# Reading a nanobody interface on a Nudix hydrolase domain

Target, a Nudix hydrolase domain-containing protein: MTLEQAGNVVRAVVVYDGRVLLVPDGDGWGLPAGTPEPAETAQATAARIVYEATGYLVDGTEPLEPGEAAGETAVVCRLLSESPSSGGRLTPDQLRWTPMEETTGTPLPAPVRTYLQGHTPV

Starting binder, a 118-residue nanobody: EVQLVESGGGVVQPGGSLRLSCAASGFTISEDFMYWYRQAAGIERELIATIINEGTALYVDSVKGRFTISRDNSENTMYLQMNSLRAEDTGLYYCARRRYDDELKKYWGQGTLVTVSS

A model of the two together, with the target as the first chain:
């Protein structure tokens, strides 16, 4: 039943200057992630979880095409503040702005990997 | 047609308070992200606050703890309560509505001027 509800987990794809923001995820690195509050859109969820984790203000633009069995929603986010606000849960050394072309070893959802490859800066 | 009209600016002494209003028409403010920006003379417009749902507001450090963004859905109006004002808060204040694929500039008003001086 819950497997058919896209967006139960929202992942934020924060891109800036050819880089994507990664944070600690298990023993490695991954996208900021969290769950919606009641009545929260995927875009609003993405903006909130990024702010709470990192202090960056972002604009959640449009969810990437969901996989039907994914149970997750990836939202591309546009950076609105180039400096993070204080009070984010993570410290600066837990934030990694990784060049999009260097994410091949990071376990990313397929729609996200397709997005990053299509938007590598020239 | 989308319109945003800012008001409530004025001259205030340091430590004082002002409340700015952003009256919206052409859309429902509770269904979108809303922003406050400010622009001091000779500086680019800077984002200072955003409201992304009821009760969730996000701020940059320069205003955190002093400014509060809120909405009155019945009046389709967003507010910025500014307390403990400082000289560096002087500037032209704009509200803005989220844009999907572009910068936010299409939905700017004329702004309202806040001057903090003794």
């Amino acid at each position: 039943m819950t497997l058919e509800q896209a967006g139960n987990v929202v992942r934020a794809v924060v891109v800036y200057d050819g880089r994507v923001l990664l944070v600690p995820d298990g023993d490695g690195w991954g996208l900021p992630a969290g769950t919606p509050e009641p009545a929260e859109t995927a875009q609003a969820t993405a903006a909130r979880i990024v702010y709470e984790a990192t202090g960056y203000l972002v604009d959640g633009t449009e969810p990437l095409e969901p996989g039907e069995a994914a149970g997750e929603t990836a939202v591309v986010c546009r950076l609105l503040s180039e400096s993070p606000s204080s009070g984010g849960r993570l410290t600066p050394d837990q934030l990694r702005w990784t060049p999009m072309e260097e994410t091949t070893g990071t376990p990313l959802p397929a729609p996200v990997r397709t997005y990053l490859q299509g938007h590598t800066p020239v | 047609e989308v319109q945003l009209v800012e008001s409530g600016g004025g001259v205030v002494q340091p430590g004082g308070s002002l409340r700015l209003s952003c009256a919206a028409s052409g859309f429902t403010i509770s269904e979108d992200f809303m922003y406050w920006y400010r622009q001091a003379a000779g500086i680019e417009r800077e984002l200072i606050a955003t409201i992304i749902n009821e009760g969730t507001a996000l701020y940059v450090d320069s205003v955190k703890g002093r400014f509060t963004i809120s909405r009155d859905n019945s009046e389709n109006t967003m507010y910025l309560q500014m307390n403990s004002l400082r000289a560096e808060d002087t500037g032209l204040y704009y509200c803005a509505r989220r844009r999907y694929d572009d910068e936010l500039k299409k939905y700017w008003g004329q702004g309202t001027l806040v001057t903090v001086s003794s």

The site on the target includes a helix bearing Gln43, Ala44, Ala47, Arg48 and Tyr51, with Glu40 and Thr41 in the loop before it. Strands contribute Asp59, Gly60 and Arg78, and other loops supply Leu57, Leu80, Ser85 and Ser86.

Every structure and every effect on binding here is a computed prediction, not a measurement. Each step makes one mutation in the current lead, the best binder so far. Residues are numbered sequentially along each chain, without an antibody numbering scheme.

## CDR3 and the start of the target helix

Does glutamine in place of Arg98 make a better binder than the starting design? No, it is predicted to make a poorer one. In CDR3, Arg98 lies against target Asp59 and hydrogen bonds to the backbone of Gly60. The shorter, neutral glutamine may be a poor substitute, though the variant has no reliable pose to confirm this.

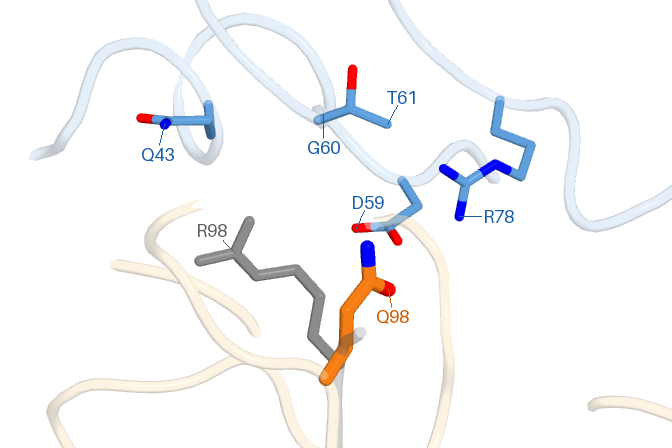
Glutamine (orange) in place of Arg98 (gray), overlaid on the earlier pose, with target Asp59 and Gly60 in blue. The close-ups each come from a single predicted structure, whose polar contacts are dashed; the description keeps to bonds found in a majority of the models.

Is aspartate in place of Asn53 predicted to strengthen or weaken binding? To weaken it greatly. This CDR2 asparagine only grazes target Glu40. The variant cannot be placed with confidence, but repulsion between two neighbouring carboxylates is a plausible contributor.

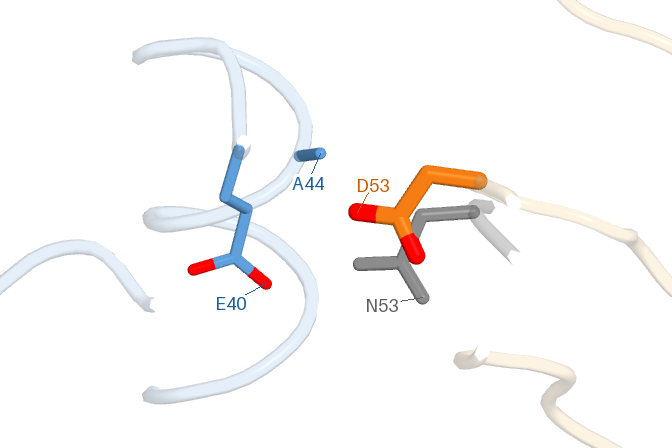
Aspartate in place of Asn53, with target Glu40 and Ala44.

Is it true that threonine in place of Tyr100 impairs recognition? No, predicted recognition stays about steady. The CDR3 tyrosine rests on target Glu62, whereas threonine makes no lasting contact, so that packing seems to be worth little. The lead keeps tyrosine.

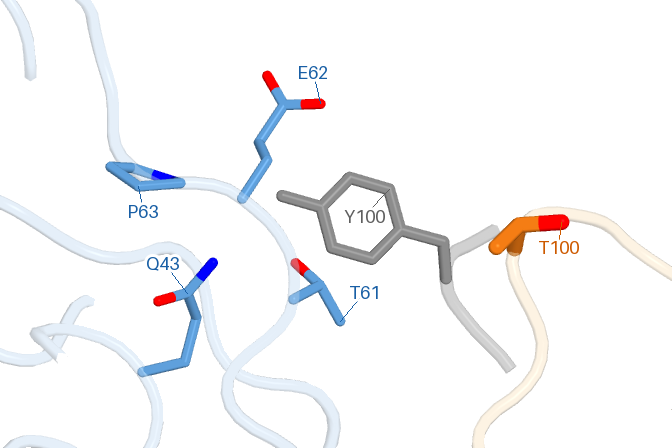
Threonine in place of Tyr100, with target Thr61, Glu62 and Pro63.

Would leucine in place of Phe33 outperform the current lead? No, it is predicted to fall far behind. The CDR1 ring covers Gln43, Ala44 and Ala47 on the target helix. Alanines leave a shallow surface that suits a broad, flat ring, and leucine, which yields no dependable pose, probably covers too little of it.

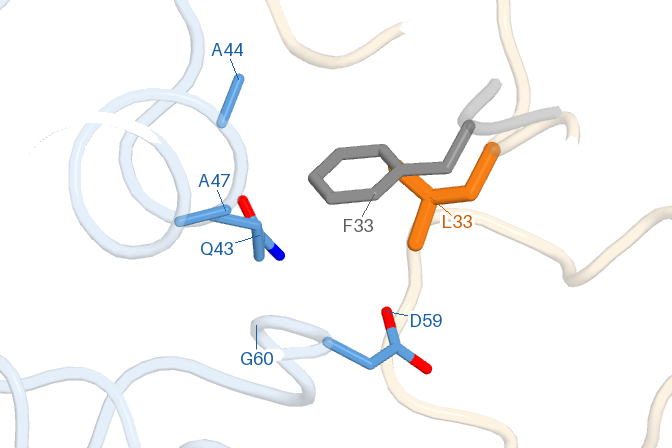
Leucine in place of Phe33, overlaid on the earlier pose, with target Gln43, Ala44 and Ala47.

## CDR2 along the helix

Does aspartate in place of Thr56 loosen the binder's hold? Yes, the modelled hold is much reduced. Thr56 sits just within reach of target Arg48, so an acid might seem to offer a salt bridge, yet no convincing pose emerges. That faint contact does not explain so large a loss.

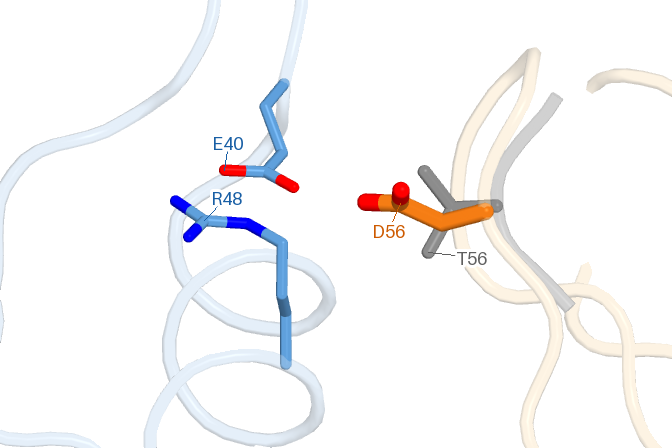
Aspartate in place of Thr56, overlaid on the earlier pose, with target Glu40 and Arg48.

Is the binder better with phenylalanine in place of Leu58? No, it is computed to be poorer. Leu58 nestles against target Tyr51 and Leu57, a hydrophobic patch. Phenylalanine is also hydrophobic, so the likely difficulty is its larger, rigid shape, although its placement is uncertain.

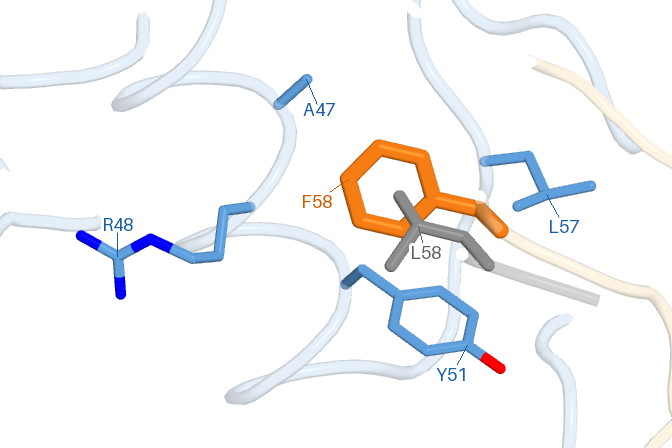
Phenylalanine in place of Leu58, with target Tyr51 and Leu57.

Does tyrosine in place of Leu58 strengthen or weaken binding? It is predicted to weaken it. Again, no trustworthy pose replaces leucine's fit against target Tyr51 and Leu57. Adding a hydroxyl does not rescue the ring, which suggests that this patch prefers a compact aliphatic partner.

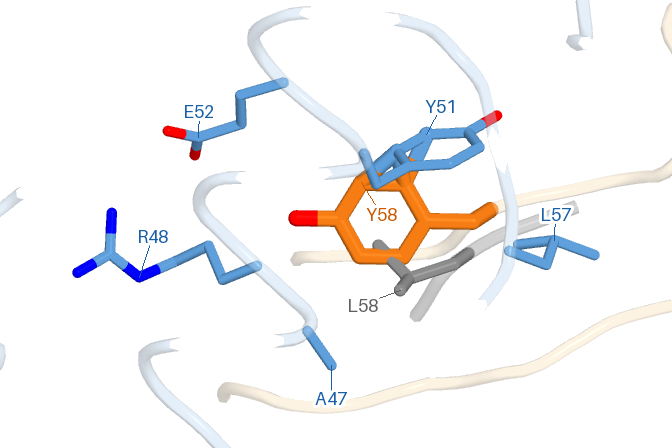
Tyrosine in place of Leu58, with target Tyr51, Glu52 and Leu57.

Would it be true to say that leucine in place of Ile52 impairs recognition? No, recognition is predicted to improve. Isoleucine packs only against target Ala44, while leucine reaches Ala47 and Arg48 as well. Moving the branch one carbon outward apparently spreads the same bulk along more of the helix. Binder Glu54 also comes close to the like-charged target Glu40, but the variant still becomes the current lead.

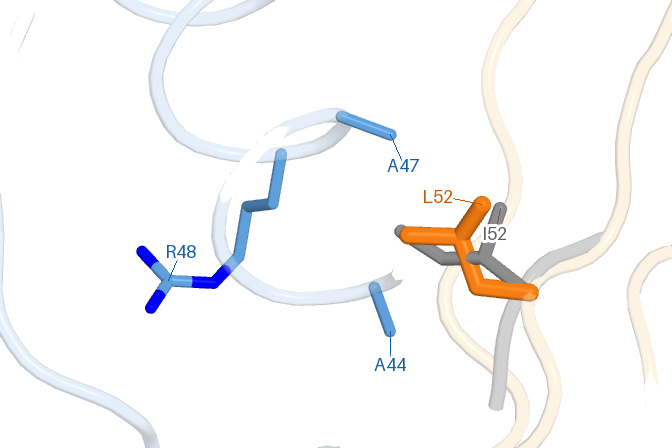
Leucine in place of Ile52, with target Ala44, Ala47 and Arg48.

Can aspartate in place of Leu58 outperform this lead? No, its predicted binding is far poorer, with no settled pose. A carboxylate would have to shed water to sit where leucine meets target Tyr51 and Leu57. That cost may be why it fares worse than either aromatic ring.

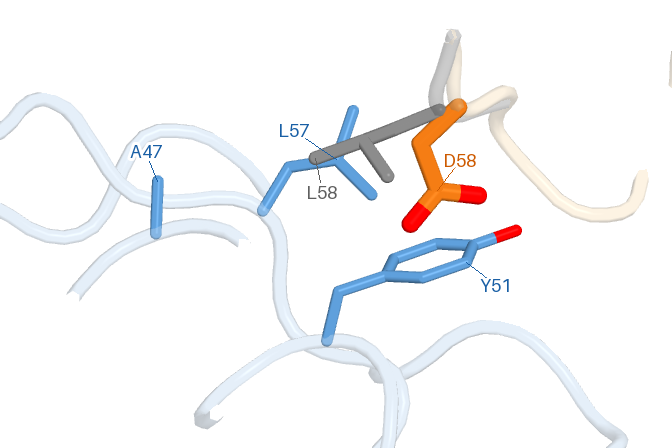
Aspartate in place of Leu58, overlaid on the earlier pose, with target Ala47, Tyr51 and Leu57.

## CDR1 between helix and strand

Does aspartate in place of Phe33 reduce the hold on the target? Yes, the expected hold drops sharply, and the pose becomes uncertain. The ring spanning target Gln43, Ala44 and Ala47 gives way to a small charged group. Together with the leucine result, this points to a need for broad nonpolar coverage.

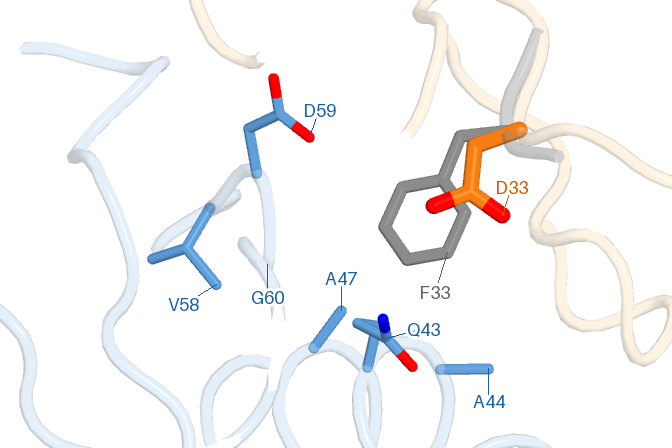
Aspartate in place of Phe33, overlaid on the earlier pose, with target Gln43, Ala44, Ala47 and Asp59.

Does phenylalanine in place of Tyr35 give a better binder? No, the prediction is a far poorer one. Tyr35 hydrogen bonds to target Asp59 and leans on Leu80. The variant has no reliable pose, but since only the hydroxyl is removed, the lost hydrogen bond is the likely cause.

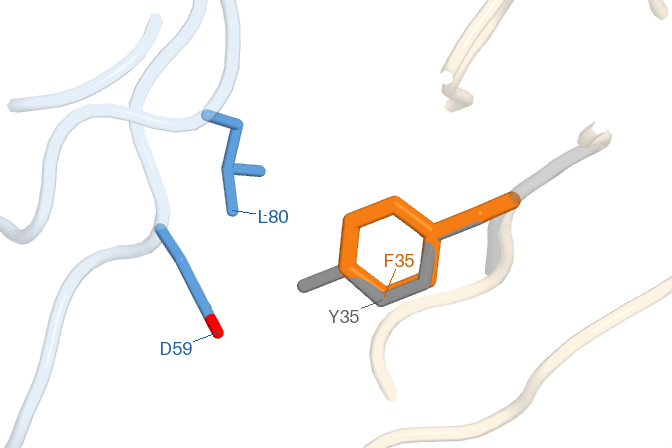
Phenylalanine in place of Tyr35, overlaid on the earlier pose, with target Asp59 and Leu80.

Which way does serine in place of Tyr35 move binding? It is predicted to weaken it severely. Serine keeps neither contact with target Asp59 and Leu80, the binder shifts, and its Arg98 loses the hydrogen bond to target Gly60. A hydroxyl seems useful here only with the reach that the ring provides.

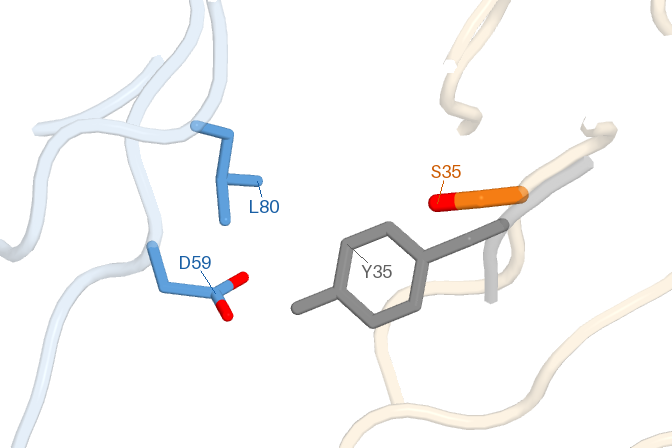
Serine in place of Tyr35, with target Asp59 and Leu80.

## Across CDR2 and CDR3

Is it true that isoleucine in place of Leu104 harms recognition? No, computed recognition is essentially unchanged. This CDR3 leucine merely brushes target Arg78, and isoleucine has no consistent partner, so there is probably little to lose. Leucine stays.

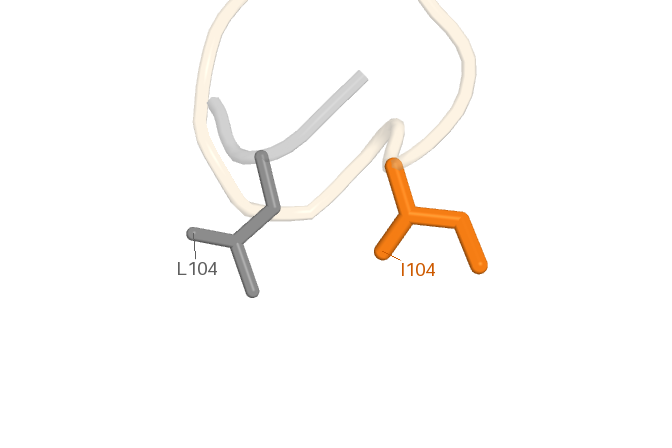
Isoleucine in place of Leu104, with the earlier binder overlaid on the new pose and no target residue near enough to draw.

Would serine in place of Glu54 outperform the current lead? Yes, it is predicted to bind better. The CDR2 glutamate presses against target Glu40, bringing two negative charges together. Small, neutral serine only skims target Glu40 and Ala44, so the gain most likely comes from relieved repulsion. This mutation is carried forward alongside Leu52.

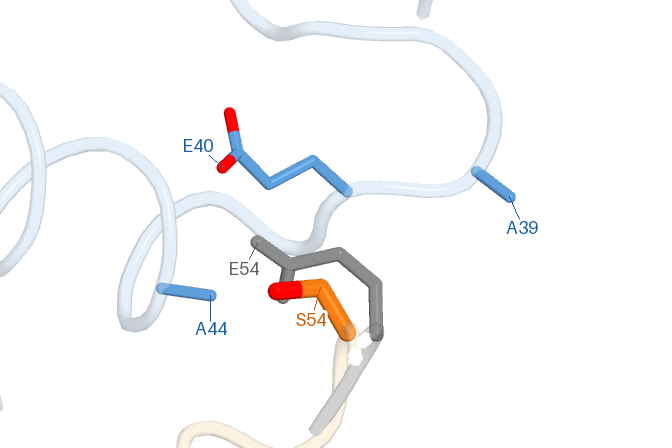
Serine in place of Glu54, with target Ala39, Glu40 and Ala44.

Does phenylalanine in place of Arg98 lessen the binder's hold? No, the modelled hold is about the same. In this lead, arginine forms a salt bridge with target Asp59 and a hydrogen bond to the Gly60 backbone. Phenylalanine instead packs against target Leu80, while binder Tyr100 meets target Arg78 and binder Glu44 nears the like-charged target Glu82. New packing may offset the lost polar contacts in a way that glutamine cannot, though the two are tested in different leads. Arginine is retained.

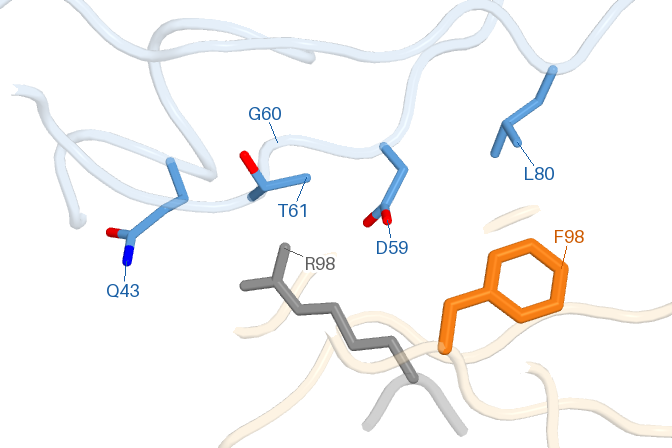
Phenylalanine in place of Arg98, with target Asp59, Gly60 and Leu80.

Is the version with tryptophan in place of Leu52 the better binder? No, it is predicted to be much poorer. Leucine already fits against target Ala44, Ala47 and Arg48. The bulky indole gives no credible pose and probably overfills the space between CDR2 and the helix.

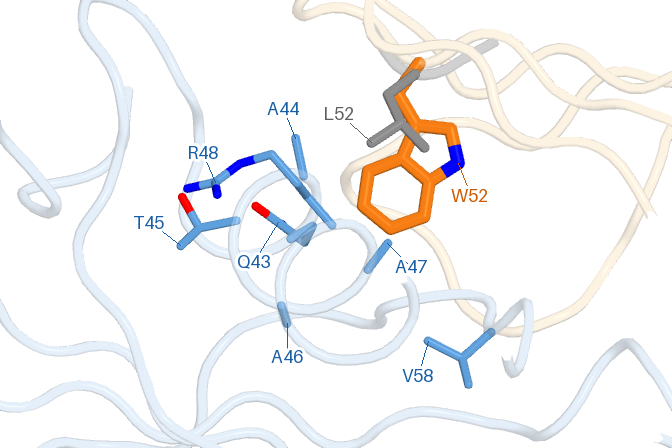
Tryptophan in place of Leu52, overlaid on the earlier pose, with target Ala44, Ala47 and Arg48.

Is threonine in place of Glu103 expected to strengthen or weaken binding? To strengthen it. The CDR3 glutamate touches target Thr61, whereas threonine makes no steady contact. Elsewhere, binder Lys106 gains a salt bridge to target Asp59, and binder Arg98 packs against that same aspartate. Removing a nearby acid may free these basic residues to engage it. Binder Phe33 loses its packing with target Ala47, as does binder Tyr35 with target Leu80, but the variant becomes the current lead.

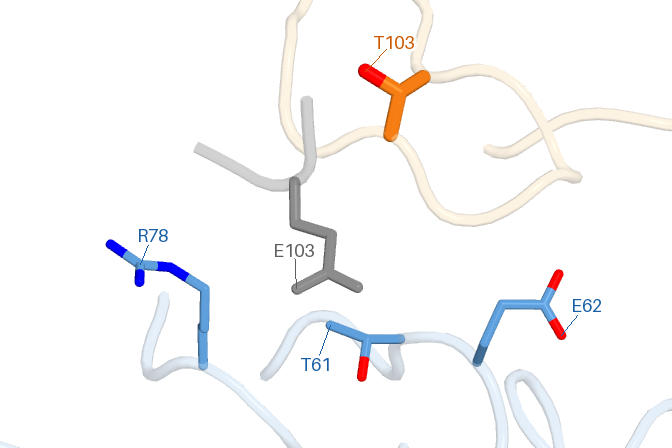
Threonine in place of Glu103, with target Thr61, Glu62 and Arg78.

Is it true that valine in place of Asn53 impairs recognition? Yes, predicted recognition suffers badly. In this lead, Asn53 hydrogen bonds to target Thr41, while valine's side chain cannot form such a bond and finds no stable contact. Since aspartate also fares badly, the position seems to need a neutral group that can donate a hydrogen bond.

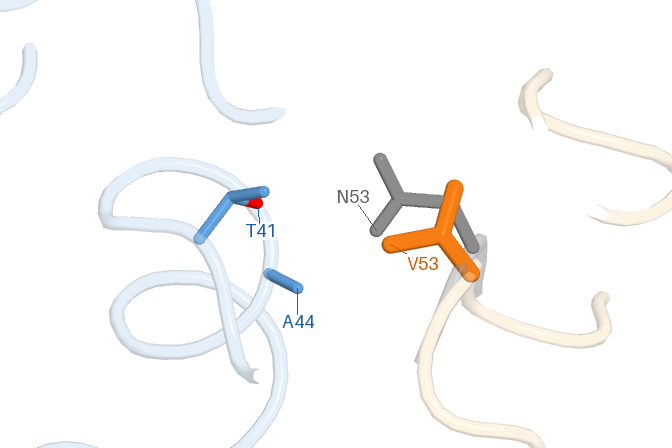
Valine in place of Asn53, with target Thr41 and Ala44.

## The whole interface

The best design has leucine in place of Ile52, serine in place of Glu54 and threonine in place of Glu103. It is predicted to bind far better than the start, and its interface is modelled with confidence.

Its sequence: EVQLVESGGGVVQPGGSLRLSCAASGFTISEDFMYWYRQAAGIERELIATILNSGTALYVDSVKGRFTISRDNSENTMYLQMNSLRAEDTGLYYCARRRYDDTLKKYWGQGTLVTVSS

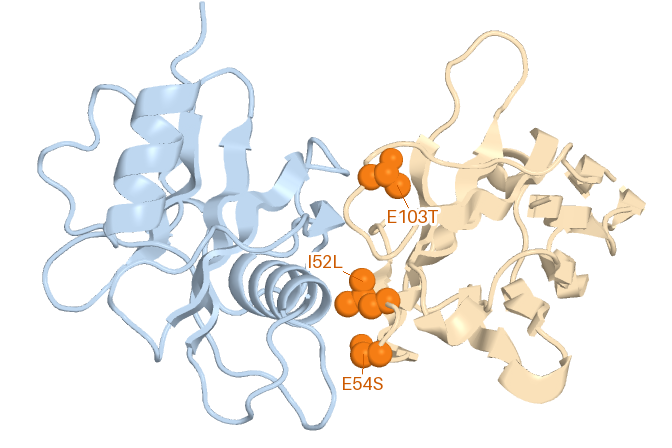
The final complex, with the target in pale blue, the binder in pale orange and the side chains that differ from the start as orange spheres.

Along the target helix, the predictions favor nonpolar side chains of well-matched size: phenylalanine at binder position 33 and leucines at 52 and 58. Beside them they favor neutral polar residues, with Asn53 bonding to target Thr41, Ser54 near target Glu40 and Thr56 against target Arg48.

Around target Asp59, they favor a long hydrogen bond donor and positive charge, supplied by binder Tyr35, Arg98 and Lys106, with neutral threonine at 103. Position 98 also tolerates phenylalanine, and positions 100 and 104 tolerate the mutations tried. Binder Tyr59, Asp61 and Lys64 hydrogen bond to the target's Ser85 and Ser86 loop, and binder Leu47 covers target Leu57 and Leu80, but their importance is untested.

The predictions argue against acids at binder positions 33, 53, 54, 56, 58 and 103, and against aromatic bulk at 52 or 58. They also disfavor shrinking Phe33, removing the amide of Asn53, or giving up either the ring or the hydroxyl of Tyr35.